# Substitutions in a minibinder against a YjdM C-terminal domain protein

The target was Protein YjdM C-terminal domain-containing protein.

Target sequence: MTLGAISSKFPPYGKQHTMTCPLCTLDDILEHPTSYECLTCGHDWKKETQQEEDTGPEERVVKDAHGNVLQNGDIVAMVKDLKLKGTSKVLKSGMKSKGIRLVDGDHEIDCKMDGLSIALKAQFVKKVQ

Starting minibinder: DFLDILKAYPDEDKGIQRFAVYIHKYLFDKAGGDADKLSPEDKETFDLAMKIASKYEPFTVEQ

Co-folded model of the target and the binder:
Amino acid sequence: MTLGAISSKFPPYGKQHTMTCPLCTLDDILEHPTSYECLTCGHDWKKETQQEEDTGPEERVVKDAHGNVLQNGDIVAMVKDLKLKGTSKVLKSGMKSKGIRLVDGDHEIDCKMDGLSIALKAQFVKKVQ
Amino acid sequence: DFLDILKAYPDEDKGIQRFAVYIHKYLFDKAGGDADKLSPEDKETFDLAMKIASKYEPFTVEQ
């Protein structure tokens, strides 16, 4: 199955949730650890072709204490009681935030809890369904 | 009076936010790290300063 057919260029616009072959634009793609292979035309390319192998959507993959992926706007709850640094306030287990914002740094989550702006590590929260 | 000063400016004012950081720390230290020991007046000032100070730099947890 050695069709060396040269198809048109890459798709001109976004895809649905799947990637497409750069040669045939079909979405029958097999993912290998370091490369992709089109099962329709047999073309393969290394993930460096995407240039963001480990940088996905801007390195914003943040997971809660249970491994759930967090996104901007999610509501989270404390998984245990934690005292705020430099004050007497304690964030009680089960306390819910407003919509969160993901940021770079040691404390990945900016949110409001109890009327205060709080920076939290994702390991201390769980996503509220 | 600290409370009057905190109320005189909008919370978005960076100067009052920095002032609130100082007042919050001052009252926290005055109470020996226990805000429940503050007088009612100092507690009111402390709580307002805490809210405003969080807008300057968010609070983090102790671990």

All structures and binding outcomes described here were computed, not measured.

## Helix 2 and the target's G86–S88 loop

The first mutant, F28L+D36N, left predicted binding essentially unchanged. In binder helix 2, F28 had rested against target G86, T87 and S88, whereas leucine reached only T87. Loop position 36 made no lasting contact with either side chain, and binder E62 gained a salt bridge to target K83. A smaller hydrophobic group seemed tolerable at 28, but the starting design remained the template for further substitutions.

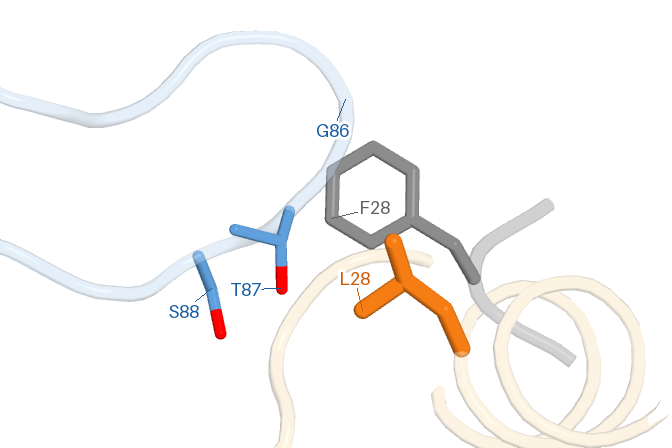
F28L beside target G86, T87 and S88, with the old side chain in gray, the new one in orange and target residues in blue. In every panel, a dashed line is a polar contact in that particular model; the text follows the consensus of the predictions, so the two can differ.

F28G was computed to be unfavorable. With the ring that covered target G86 to S88 gone, the binder could not be placed reliably. Since leucine had been tolerated, the position probably needed some hydrophobic bulk, although glycine may also have destabilized the helix.

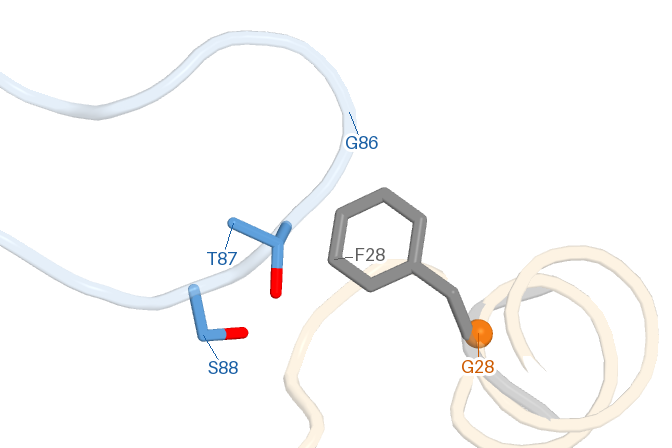
F28G laid onto the template's pose, with target G86, T87 and S88.

## The binder's tail and the loop after helix 2

With V61D, predicted binding was much weaker. V61, in the binder's C-terminal tail, had nestled against target L82 and F124, and the mutant had no well-defined binding mode. The likely cause was the cost of pulling a carboxylate out of water and onto that nonpolar surface.

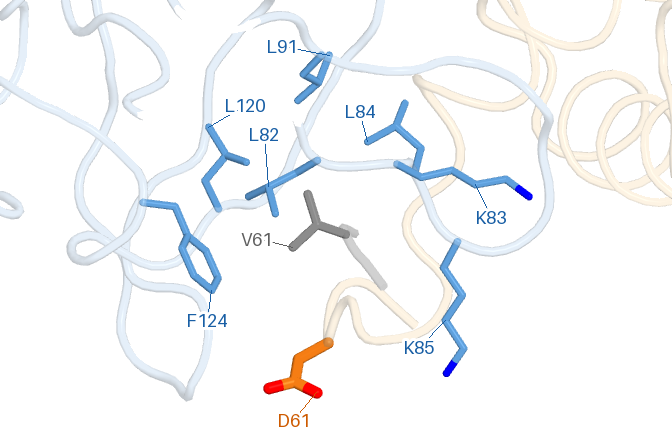
V61D superimposed on the template's pose, among target residues including L82, L120 and F124.

F59W, also in the tail, was computed to be neutral and was not retained. Tryptophan preserved the packing against target L84 and T87 and the main-chain hydrogen bonds to S117 and A119, though binder T60 lost touch with target H107. There appeared to be room for the larger ring, but no benefit.

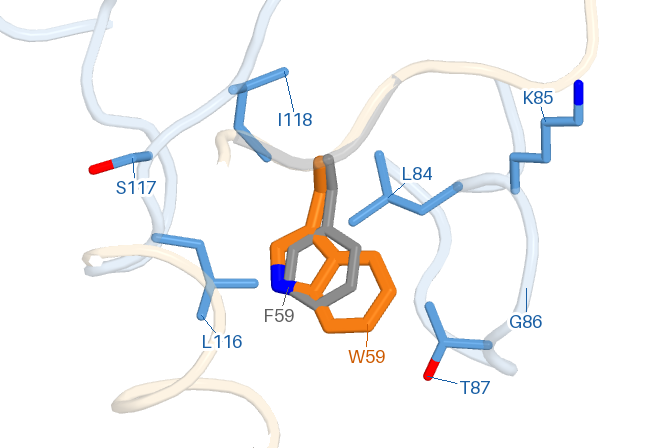
F59W with target L84 to T87 and L116 to I118.

A35E+Q63E strengthened predicted binding. In the loop after helix 2, A35 had offered only a backbone hydrogen bond to target S88; glutamate lay against both T87 and S88 and hydrogen-bonded to them, including the S88 backbone. At the tail's tip, Q63 had only grazed target L82 and F124, while E63 packed against F124 and formed a salt bridge with K121. Binder H24 also shifted from target T87 to G86, binder F59 left T87, and binder V61 reached target L120. Either glutamate could have supplied the gain, and both entered the template.

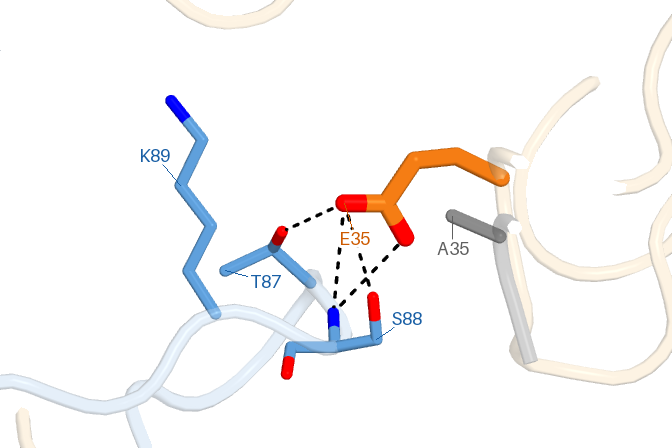
A35E next to target T87, S88 and K89.

## Along the target's L116–A119 strand

Predicted binding became weaker with S54D, in helix 3. Like serine, aspartate hydrogen-bonded to the backbone of target S117, and it added a salt bridge to K112. However, binder E62 lost its packing and salt bridge with target K83, and binder E35 no longer lay against target T87. The new ion pair may not have repaid those losses and the cost of partly burying a charge.

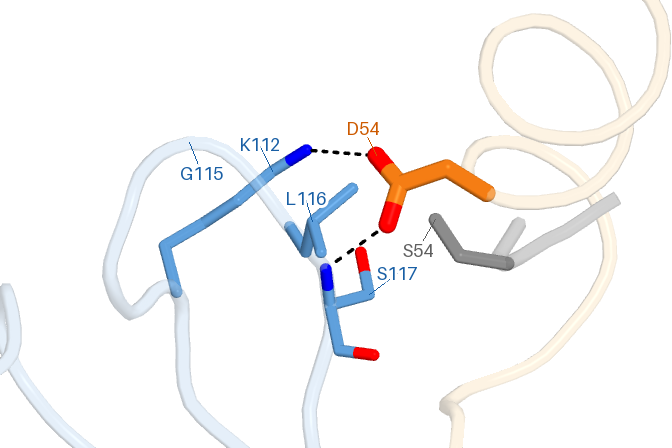
S54D near target K112, L116 and S117.

P58Y, near the start of the tail, was computed to be unfavorable. Proline had sat on target S117, I118 and A119; tyrosine exchanged A119 for D110. Binder S54 traded packing for hydrogen bonding at target S117, and the salt bridge from binder E62 to target K83 disappeared. Proline's compact, rigid ring may have held the tail in better register.

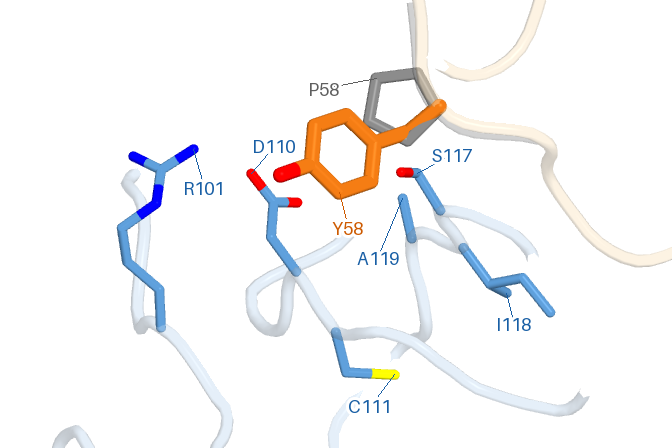
P58Y with target residues including D110 and S117 to A119.

H24R+E35A+P58K gave far weaker predicted binding. Arginine kept histidine's hydrogen bond to the target G86 backbone but not its packing, and alanine at 35 surrendered the polar network with target T87 and S88. Lysine retained proline's contacts and added a salt bridge to target D110. Meanwhile, binder S54 let go of target S117, and binder E62 lost its salt bridge. No single substitution could be blamed, but the new charge pair evidently did not offset the losses.

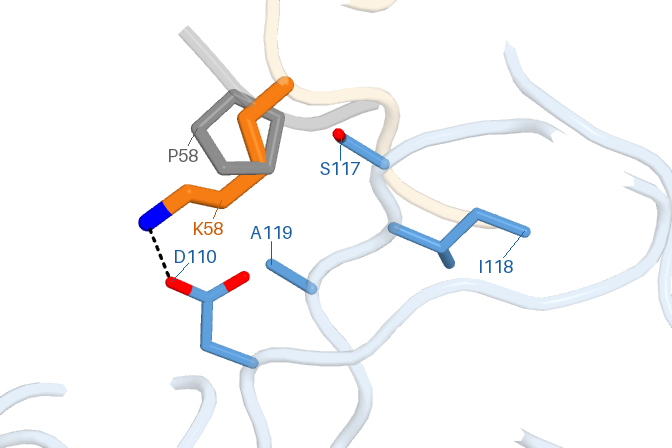
P58K beside target D110, S117, I118 and A119.

## Target K83–K85 and the face of helix 3

The charge reversal E62K was computed to be strongly unfavorable. In the tail, E62 had paired its backbone with that of target K83, lain against K83 and K85, and formed a salt bridge to K83. The mutant yielded no dependable complex, plausibly because the target's lysines repelled the incoming one.

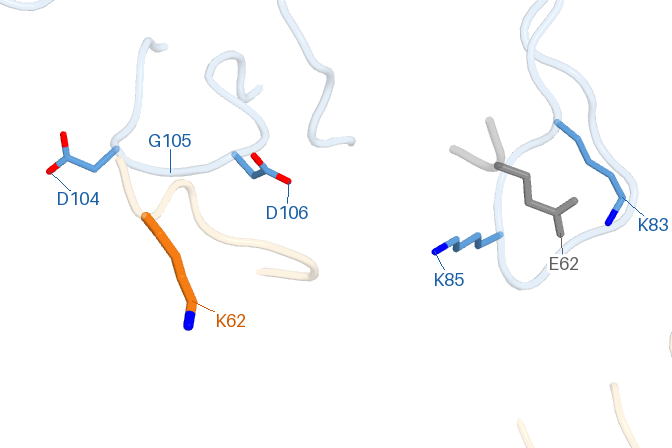
E62K placed on the template's pose, with target K83, K85 and D104 to D106.

K51L made no appreciable difference to predicted binding. This helix 3 lysine had merely brushed target G115 and L116, and leucine settled onto L116. An extra hydrophobic contact there apparently counted for little, and the template kept K51.

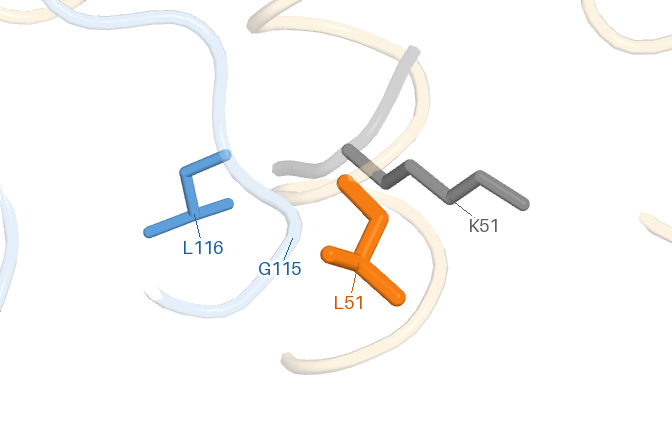
K51L alongside target G115 and L116.

E62Y was computed to be favorable and was carried forward. Tyrosine gave up the salt bridge but kept the main-chain hydrogen bond to target K83, and it extended the packing across K83, L84 and K85. Binder V61 also gained contact with target K83 and L84. A negative charge was therefore dispensable at 62. An aromatic ring can lie along the aliphatic stems of lysines, which may have suited this loop better than an ion pair.

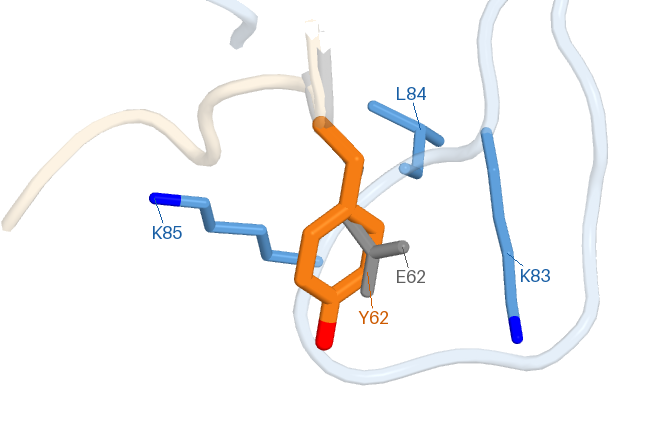
E62Y against target K83, L84 and K85.

Predicted binding grew stronger with S54N, which joined the template. Asparagine maintained the packing on target S117 and the hydrogen bond to its backbone, while contact with target L116 passed from position 54 to binder F59. These small shifts did not clearly explain the gain. The contrast with the similarly shaped aspartate suggested that a neutral hydrogen-bond donor fitted the site better than a charge.

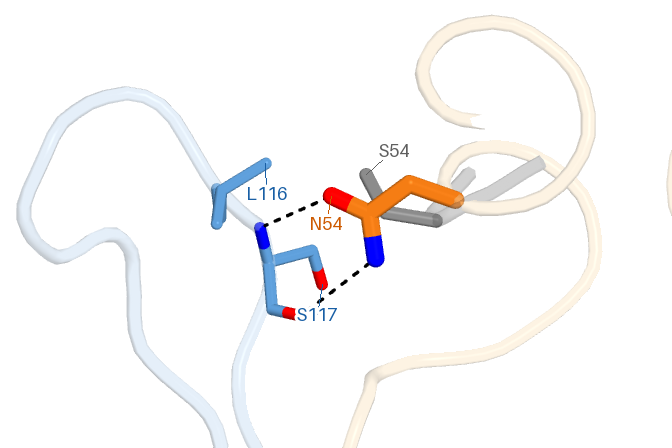
S54N with target L116 and S117.

For N54Y+F59W, predicted binding was much weaker. In the template, N54 had hydrogen-bonded to the target S117 backbone, and F59 had touched L116 and paired its main chain with S117 and A119. No convincing arrangement emerged for the mutant. Because F59W alone had been neutral, suspicion fell on the bulky tyrosine, though that earlier comparison used a different template.

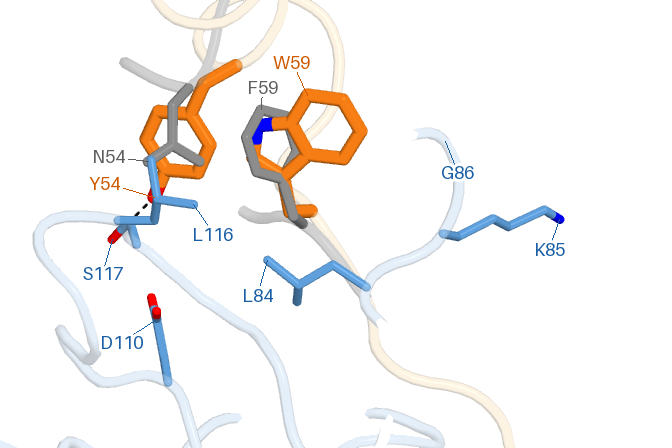
N54Y+F59W with target L84 to G86, D110, L116 and S117.

## Polar contacts to the target backbone at G86 and S117

D1N+H24Q+S39D was computed to be favorable, and all three substitutions were kept. Binder loop positions 1 and 39 had no persistent contact with the target before or after. In helix 2, glutamine preserved histidine's hydrogen bond to the target G86 backbone while shedding its packing. Binder F28, F46 and M50 gained contacts with target S88, T87 and K89, respectively. Glutamine may have let the helices settle against that loop, but the other two substitutions could have contributed through charge or fold stability.

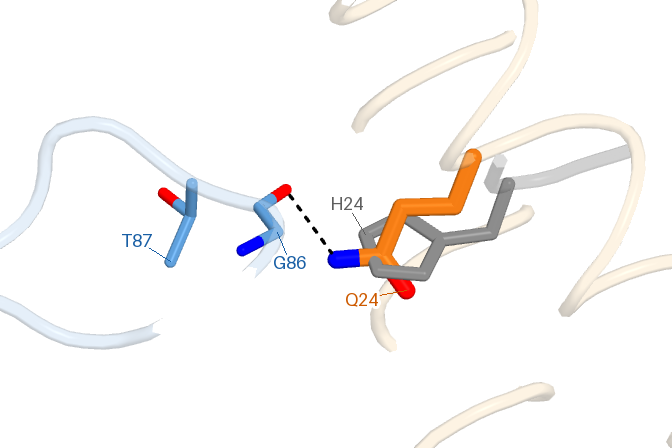
H24Q beside target G86 and T87.

Q24Y+F28Y weakened predicted binding sharply. Y24 leaned on target G86 without the backbone hydrogen bond that histidine, arginine and glutamine had all made. Y28 found a hydrogen bond to target K83 but no longer covered S88, and binder F46 lost contact with target T87. Two tyrosines may have crowded the loop, although their separate effects remained unknown.

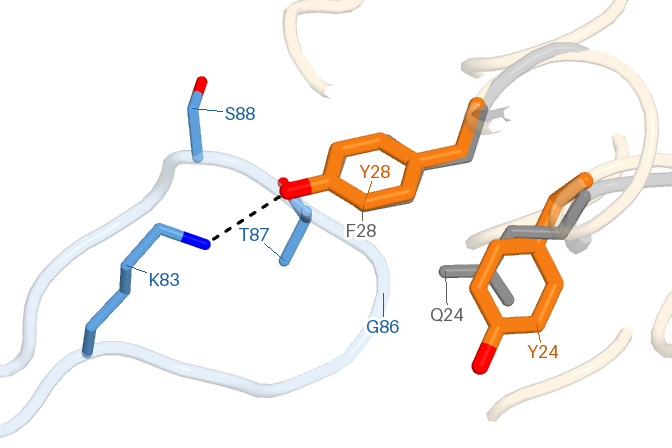
Q24Y+F28Y with the template laid onto the mutant's pose, showing target K83 and G86 to S88.

N54L was computed to be highly unfavorable. Leucine, although close to asparagine in size, could not supply the side-chain hydrogen bond to the target S117 backbone, and the binder's placement became uncertain. Together with the other substitutions at 54, this pointed to a need for a small, polar, uncharged side chain.

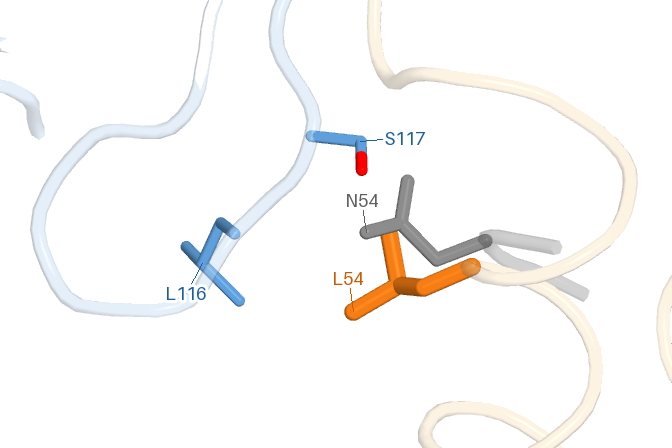
N54L near target L116 and S117.

## The whole interface

The best design carried D1N+H24Q+A35E+S39D+S54N+E62Y+Q63E. Its predicted binding was much stronger than that of the starting minibinder, and its interface was modelled with confidence.

Final sequence: NFLDILKAYPDEDKGIQRFAVYIQKYLFDKAGGDEDKLDPEDKETFDLAMKIANKYEPFTVYE

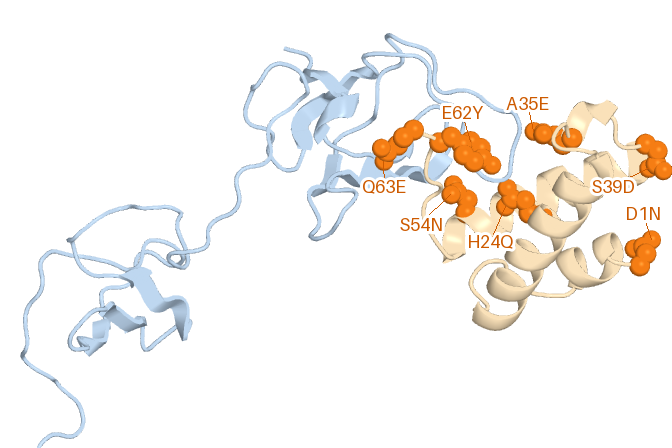
The final complex, with the target in pale blue, the binder in pale orange and side chains that differ from the start as orange spheres.

The predictions favored a binder tail that paired its backbone with the target's: F59 with target S117 and A119, T60 with target K85, and Y62 with target K83. Along that tail they favored proline at 58, a hydrophobic side chain at 61 facing target L82, L120 and F124, and tyrosine at 62. Position 59 accommodated either phenylalanine or, in the starting design, tryptophan. Glutamates at 35 and 63, tested as a pair, suited target T87 and S88 and target K121, respectively.

On the helices, the predictions favored hydrophobic bulk at 28, with F46 and M50 also covering target T87. Hydrogen-bond donors addressed the target's backbone: asparagine at 54 and, less certainly, glutamine at 24.

They disfavored glycine at 28, aspartate or leucine at 54, tyrosine at 58, aspartate at 61 and lysine at 62, as well as the combinations that put tyrosine at 54 or at both 24 and 28. An added salt bridge did not improve predicted binding when existing packing and polar contacts were lost along with it, as in the mutants carrying S54D or P58K.